A nanobody against a thioredoxin-like fold protein

The target, a thioredoxin-like fold domain-containing protein or one domain of it: MKKIEVLGTGCKKCTVTAEQITTIAKELGTDVEVTKVTDPQIIMQYQVMSTPAVAVNGKLAHSGGIPDRKKIEAILKA

The starting binder, a nanobody of 114 residues: QVQLVESGGGLVQVGGSLRLSCVVSGSISDIYYIGWYRQAPGKRREMVADIDSKGNPEYAGSVKGRFTISRDNAKKTSYLQMNNVKPEDTGVYYCRLLTFGDYWGQGTQVTVSS

Folding the sequences together gives this model.
């Protein structure tokens, strides 16, 4: 099971990102736990430049906006 | 590439009705969010209505009860039905799409005349 954190202050983009990851993980048969992280102190620890950002098992994998499908698949494959 | 084409704007009398359409084209799989926003002269662009992937709508308080948003996933189209329009509804209406990116249409002018 991969632990996926979607980092951001709860905007529409962050909600969409979490939904996309959940949907694609089901399509690929990947076992994931997707959590939205809105706490600014936690987000700062990842040193993200802009949100939404995505962390996998505590390590930053993407930042700077809604990831495209290829990026989501790569996140799930790793 | 993703393109959004708004249509249905124009001149409408106070109390009248108008239906806006946003057609989404391009190589996309799923549409996770469609929103309608508007911008009046001298004001910031504001959300009017949006609808999520499950079909759940949200409305700005100023349009609640008068406007209805819908989506047709098979046609990749969103509609904004504007009823009982008021002068403050005048502005450029923009379609916004969240899929694997954040996309905006070119806007369609709505002018409410007395």
């Amino acid at each position: 099971m991969k632990k996926i954190e979607v980092l951001g202050t709860g905007c529409k983009k962050c909600t969409v990102t979490a939904e996309q990851i959940t949907t694609i993980a089901k399509e690929l048969g990947t076992d994931v736990e997707v959590t939205k992280v809105t706490d600014p102190q936690i987000i700062m620890q990842y040193q993200v430049m802009s949100t939404p950002a995505v962390a996998v098992n505590g390590k930053l994998a993407h930042s700077g906006g809604i990831p495209d499908r290829k990026k989501i698949e790569a996140i799930l494959k790793a | 590439q993703v393109q959004l084409v708004e249509s249905g704007g124009g001149l409408v009398q106070v109390g009248g009705s108008l239906r806006l359409s946003c057609v989404v084209s391009g190589s996309i799989s799923d549409i996770y969010y469609i929103g309608w926003y508007r911008q009046a002269p001298g004001k910031r662009r504001e959300m009017v209505a949006d609808i999520d992937s499950k079909g759940n709508p949200e409305y700005a308080g100023s349009v609640k009860g008068r406007f209805t948003i819908s989506r047709d996933n098979a046609k990749k189209t969103s509609y904004l039905q504007m009823n009982n329009v008021k002068p403050e509804d005048t502005g450029v209406y923009y379609c916004r799409l969240l899929t694997f990116g954040d996309y905006w249409g070119q806007g369609t002018q709505v002018t409410v005349s007395s």

The site is mostly helical, taking in the target's Lys12, Lys13, Val16, Glu19, Gln20, Thr23, Ile24, Arg69 and Ile72, along with loop residues Ile66, Pro67 and Asp68. Numbering runs sequentially along each chain and follows no antibody scheme. The structures and outcomes here are all computed, so experiments might tell a different story. In each round, a script makes one or more swaps in the parent sequence, the best nanobody so far, and the variant is compared with that parent.

Round 1. What does L98D do in CDR3? Prediction: the variant ranks far worse. The binder's Leu98 lies against target Val16, Lys12 and Lys13, whereas the aspartate variant cannot be placed reliably on the target. An acid beside two lysines sounds attractive, but lysine has a long hydrocarbon stem. Those stems and the valine probably form a greasy patch that suits a short, charged side chain poorly.

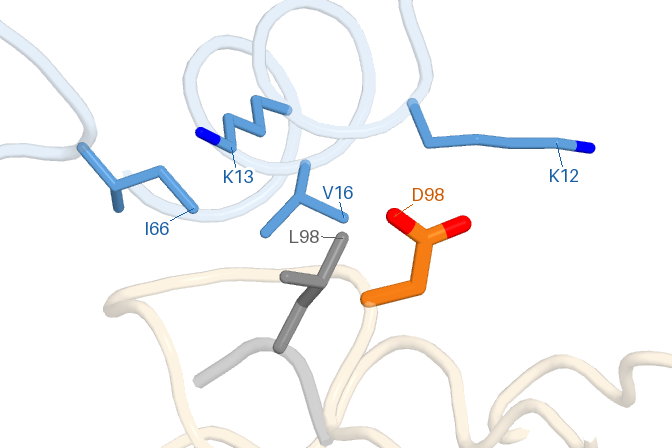
L98D, overlaid on the parent's pose, with the old side chain gray, the new one orange and target Lys12, Lys13, Val16 and Ile66 blue. Dashes in these pictures mark polar contacts in a single prediction; the discussion ignores those that don't recur across predictions.

Round 2. How does Y32G fare in CDR1? Prediction: it is expected to hurt binding. The binder's Tyr32 covers target Val16, Glu19 and Gln20, while glycine makes no lasting contact. The backbone hydrogen bond from binder Thr99 to target Gln20 also disappears. Glycine may cost twice, by removing the side chain and loosening the loop.

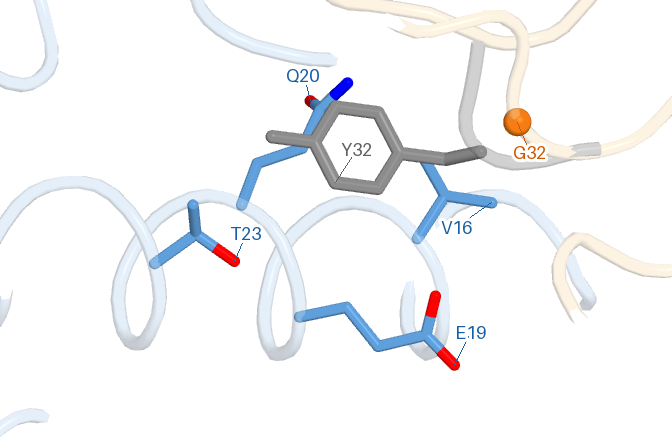
Y32G beside target Val16, Glu19, Gln20 and Thr23.

Round 3. What happens with Y32H+F100W? Prediction: binding is greatly diminished in the model. In the parent, Phe100 of CDR3 nestles among target Gln20, Ile24, Asp68, Arg69 and Ile72, but the variant has no dependable bound position. Tryptophan may be too large there, or histidine too polar over target Val16. The two effects cannot be separated.

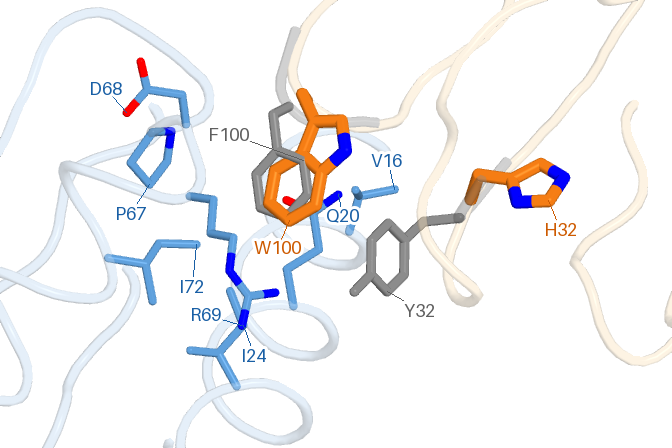
Y32H+F100W with target Val16, Gln20, Ile24, Arg69 and Ile72.

Round 4. Where does R96Q+T99W+F100V, all in CDR3, leave the design? Prediction: it ranks worse, and its placement is uncertain. Replacing binder Arg96 removes a positive charge near target Lys13, which could be welcome. However, valine cannot span the surface that Phe100 covers, and a bulky tryptophan might shift the backbone that bonds to target Gln20.

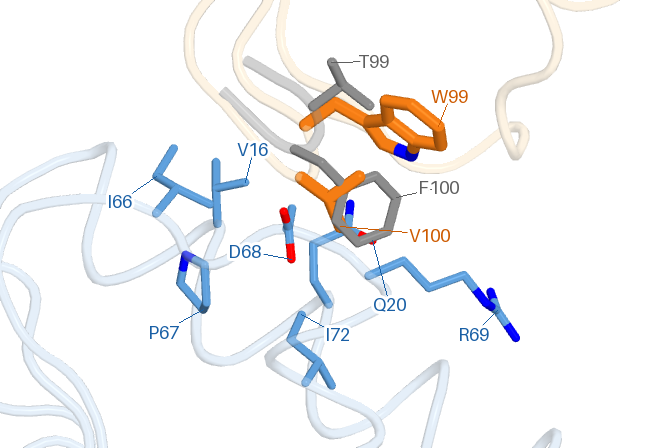
The T99W+F100V swaps near target Gln20, Ile66, Arg69 and Ile72.

Round 5. What comes of Y32F+Y33G in CDR1? Prediction: the result is a much poorer predicted binder. No trustworthy complex emerges. Phenylalanine keeps the ring at position 32, while glycine strips away the ring that binder Tyr33 lays against target Lys12. That makes Y33G the likelier culprit on chemical grounds, though neither swap is tested alone.

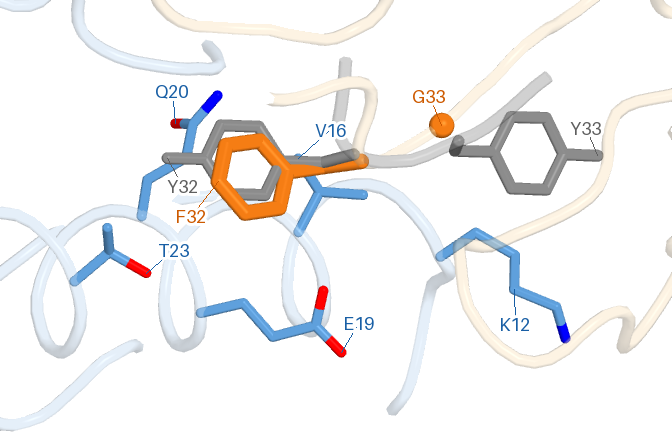
Y32F+Y33G with target Lys12, Val16, Glu19 and Gln20.

Round 6. How does Y32L+D50Q+F100T compare with the parent sequence? Prediction: it ranks far worse. The model cannot settle on a binding arrangement. Binder Asp50, in CDR2, forms a salt bridge with target Lys12 that neutral glutamine cannot reproduce, and threonine is a small, polar substitute for Phe100 beside the target's isoleucines. Either change, or the three together, could be responsible.

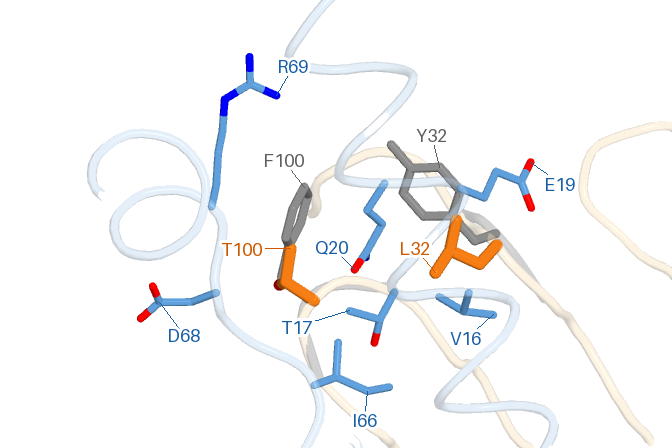
The Y32L+F100T swaps, overlaid on the parent's pose, near target Val16, Gln20, Ile66 and Arg69.

Round 7. What is the effect of D30T+Y32R? Prediction: the pair is expected to hurt badly. Threonine removes the like-charge pairing of binder Asp30 with target Glu27, and arginine could in principle reach target Glu19, yet no credible complex results. Position 32 also faces target Val16, where a charged group may be unwelcome.

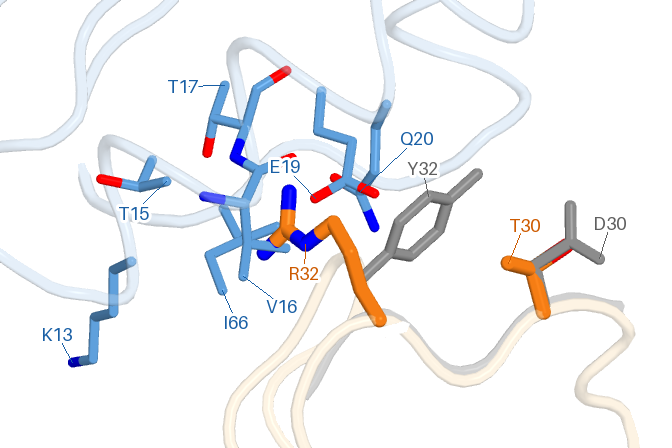
D30T+Y32R, overlaid on the parent's pose, near target Val16, Glu19 and Gln20.

Round 8. What does F100Y do by itself? Prediction: the ranking is essentially unchanged, and the parent sequence stays. Tyrosine keeps the contacts with target Gln20, Ile24, Asp68 and Arg69 but gives up Ile72. A six-membered ring seems to do the main work, with no evident gain from the hydroxyl.

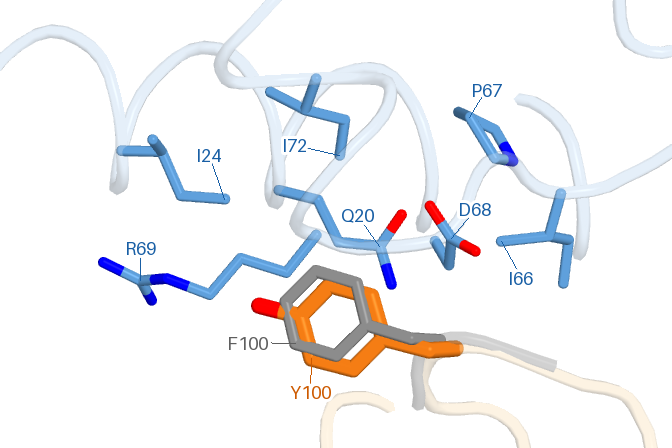
F100Y among target Gln20, Ile24, Asp68, Arg69 and Ile72.

Round 9. How does S29L+L98N+T99S turn out? Prediction: predicted affinity falls sharply. The variant's position on the target is unresolved. Binder Ser29 has no regular contact to lose, and serine resembles threonine, so suspicion rests on Asn98. Like aspartate in round 1, it brings a short polar group to target Val16 and the lysine stems, though here other swaps accompany it.

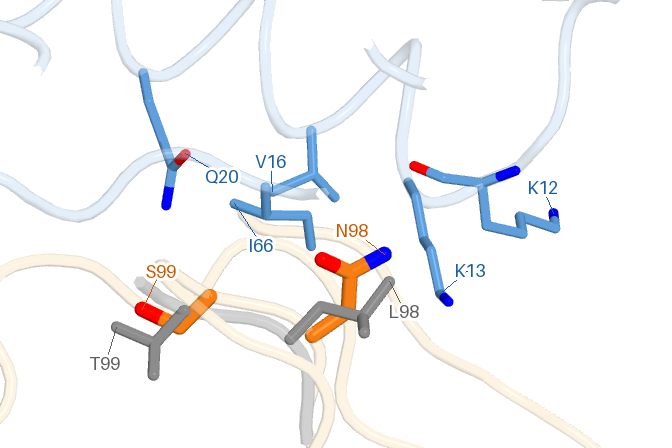
The L98N+T99S swaps, overlaid on the parent's pose, with target Lys12, Lys13, Val16 and Gln20.

Round 10. What follows from Y32V+Y33Q+D102W? Prediction: this is a far poorer predicted binder, with no reliable docking. Both CDR1 rings are removed, as is binder Asp102 in CDR3, which rests against target Lys13 and forms a salt bridge with it. Tryptophan cannot replace that charge, but with three contact residues changed, the blame cannot be assigned.

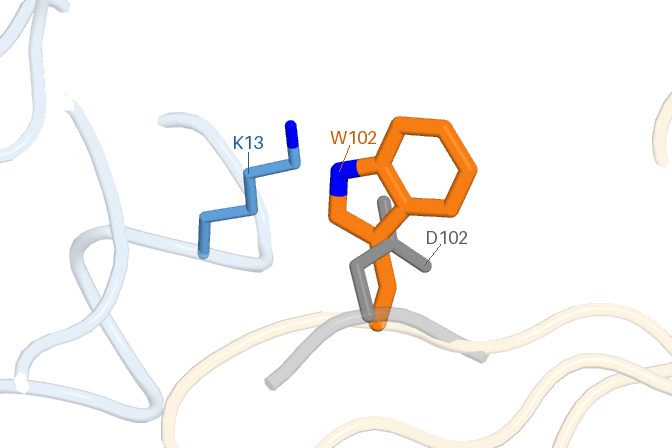
The D102W swap, overlaid on the parent's pose, beside target Lys13.

Round 11. And what of Y32L alone? Prediction: it ranks about level with the parent sequence, which is kept. Leucine still meets target Val16 and Gln20 but loses Glu19, while binder Thr99 gains a hydrogen bond to Gln20. Position 32 therefore seems not to require a ring, and the drop in round 6 probably involves D50Q, F100T or both.

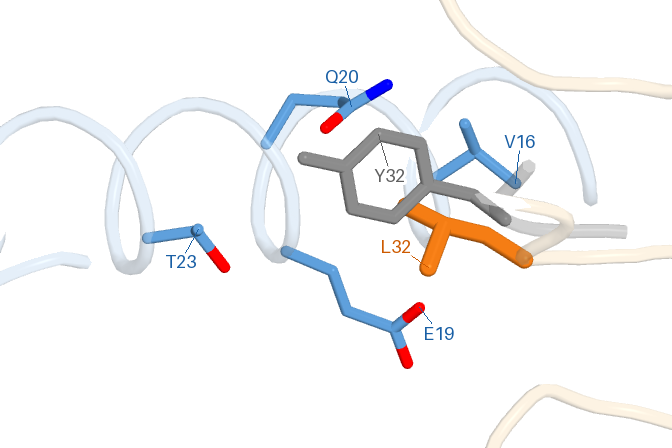
Y32L facing target Val16, Glu19, Gln20 and Thr23.

Round 12. What does Y32P bring? Prediction: the swap is predicted to boost binding, and the variant becomes the parent sequence. Proline only grazes target Val16, Glu19 and Gln20, and binder Thr99 trades its backbone hydrogen bond to Gln20 for a different one to the same residue. These contacts do not explain the gain. Proline may stiffen CDR1, which would fit the opposite result with flexible glycine.

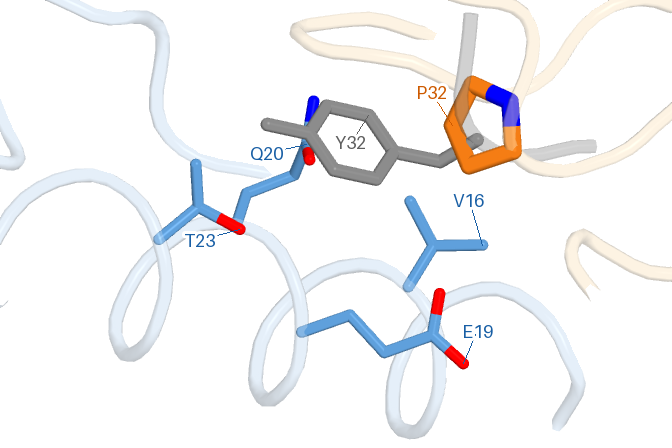
Y32P next to target Val16, Glu19, Gln20 and Thr23.

Round 13. On the Pro32 parent, how does I28V+L98Y+T99Y perform? Prediction: predicted affinity rises, and all three swaps are carried forward. Binder Tyr98 meets the same target residues as leucine does in this parent: Lys12, Lys13, Val16 and Ile66. Tyr99 lacks threonine's hydrogen bond and only brushes target Gln20 and Arg69, but the backbone of binder Phe100 now bonds to Gln20, and binder Asp50 settles against target Lys12. Position 28 has no stable contact before or after. A broad ring may cover the lysine stems better, though no single swap can claim the credit.

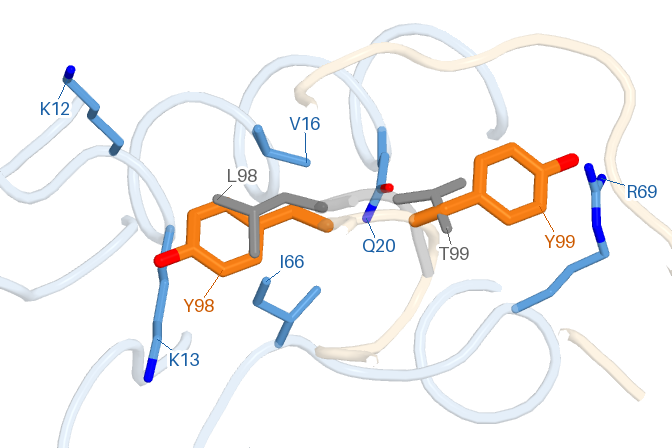
The L98Y+T99Y swaps with target Lys12, Lys13, Val16, Gln20, Ile66 and Arg69.

Round 14. What does Y33T+F100Y do to this parent sequence? Prediction: it ranks far worse, and no convincing complex forms. Since F100Y is neutral in round 8, the likelier cause is the loss of binder Tyr33's ring against target Lys12. That earlier test uses a different parent, however, in which Phe100 has no backbone bond to target Gln20.

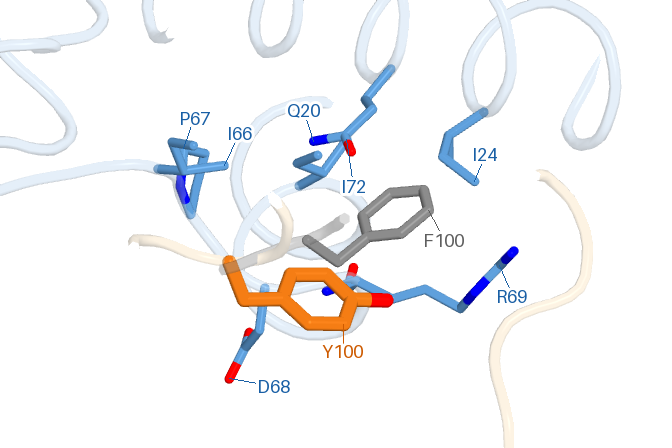
The F100Y swap, overlaid on the parent's pose, among target Gln20, Ile24, Arg69 and Ile72.

Round 15. What is the effect of G101M in CDR3? Prediction: it is expected to hurt binding severely. Binder Gly101 only skims target Ile66 and Pro67, yet with methionine the binding mode becomes uncertain. There may be no room for a long side chain, or the loop may need backbone angles that glycine adopts most easily. A light contact does not make a position free to change.

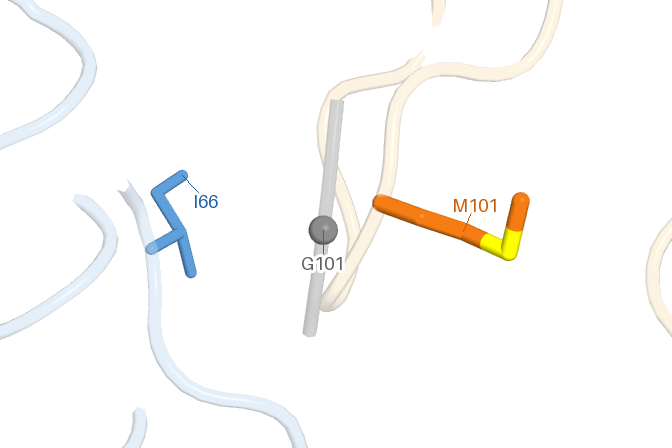
G101M beside target Ile66.

Round 16. How does P32Y+Y33W fare? Prediction: the variant is a better predicted binder and takes over as the parent sequence. Binder Pro32 by now only grazes target Gln20, whereas the restored tyrosine covers Val16, Glu19 and Gln20. Binder Trp33 keeps the contact with target Lys12 and extends to Val16. The two rings plausibly bury more of the helix, but since tyrosine ranks below proline in round 12, the gain may depend on Trp33 or on the altered CDR3.

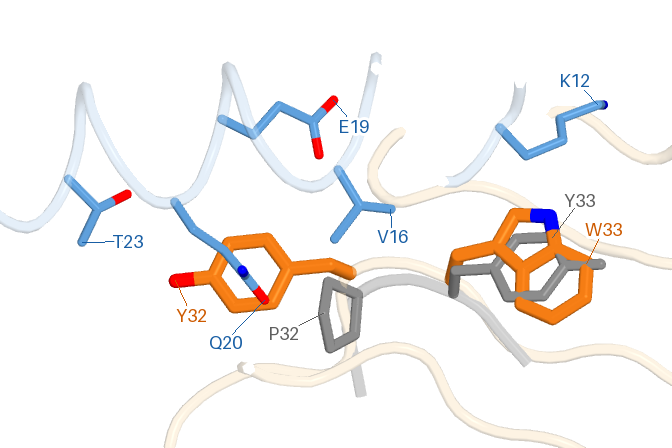
P32Y+Y33W against target Lys12, Val16, Glu19 and Gln20.

Round 17. What happens with R96K+Y99Q+F100V? Prediction: predicted affinity drops steeply, and the parent sequence is retained. The variant cannot be positioned with any assurance. Lysine preserves the positive charge near target Lys13, and binder Tyr99 has only faint contacts to lose. Shrinking Phe100 beside target Ile24 and Ile72 is thus the leading suspect, as it could be in round 4, although F100V is never tried alone.

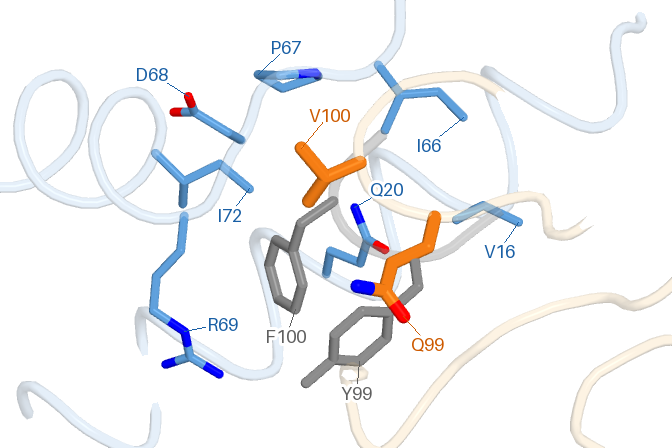
The Y99Q+F100V swaps, overlaid on the parent's pose, near target Gln20, Ile66, Arg69 and Ile72.

The best design overall is the one from round 16, which carries I28V+Y33W+L98Y+T99Y relative to the start. It ranks far better than the starting nanobody, and its interface is modelled with confidence.

The final sequence: QVQLVESGGGLVQVGGSLRLSCVVSGSVSDIYWIGWYRQAPGKRREMVADIDSKGNPEYAGSVKGRFTISRDNAKKTSYLQMNNVKPEDTGVYYCRLYYFGDYWGQGTQVTVSS

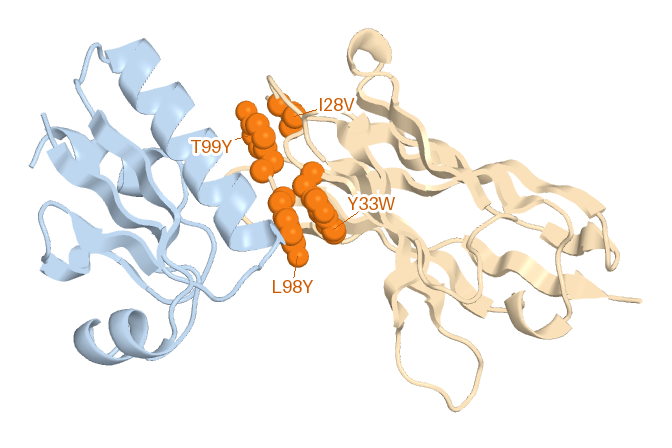
The final complex, with the target pale blue, the binder pale orange and the side chains that differ from the start as orange spheres.

What, then, does this target want from a binder? The predictions favor large, water-avoiding side chains over target Val16 and the stems of Lys12 and Lys13, ideally tryptophan at binder position 33 and tyrosine at 98, where leucine also serves. At 100 they favor phenylalanine, reaching target Ile24, Arg69 and Ile72, with tyrosine an equal in one setting. Position 32 is more forgiving, accepting tyrosine, leucine or proline depending on its surroundings.

Around this core, the favored design keeps binder Asp50 and Glu58 paired with target Lys12, and Asp102 with Lys13. It also has hydrogen bonds from binder Ser53 to target Glu19 and from the CDR3 backbone to target Gln20. None of these polar links is tested in isolation.

The predictions argue most directly against aspartate at binder position 98, glycine at 32 and methionine in place of Gly101. Less directly, because the swaps come in groups, they discourage small or polar side chains at 33, 98 and 100, and the removal of the acids that face the target's lysines.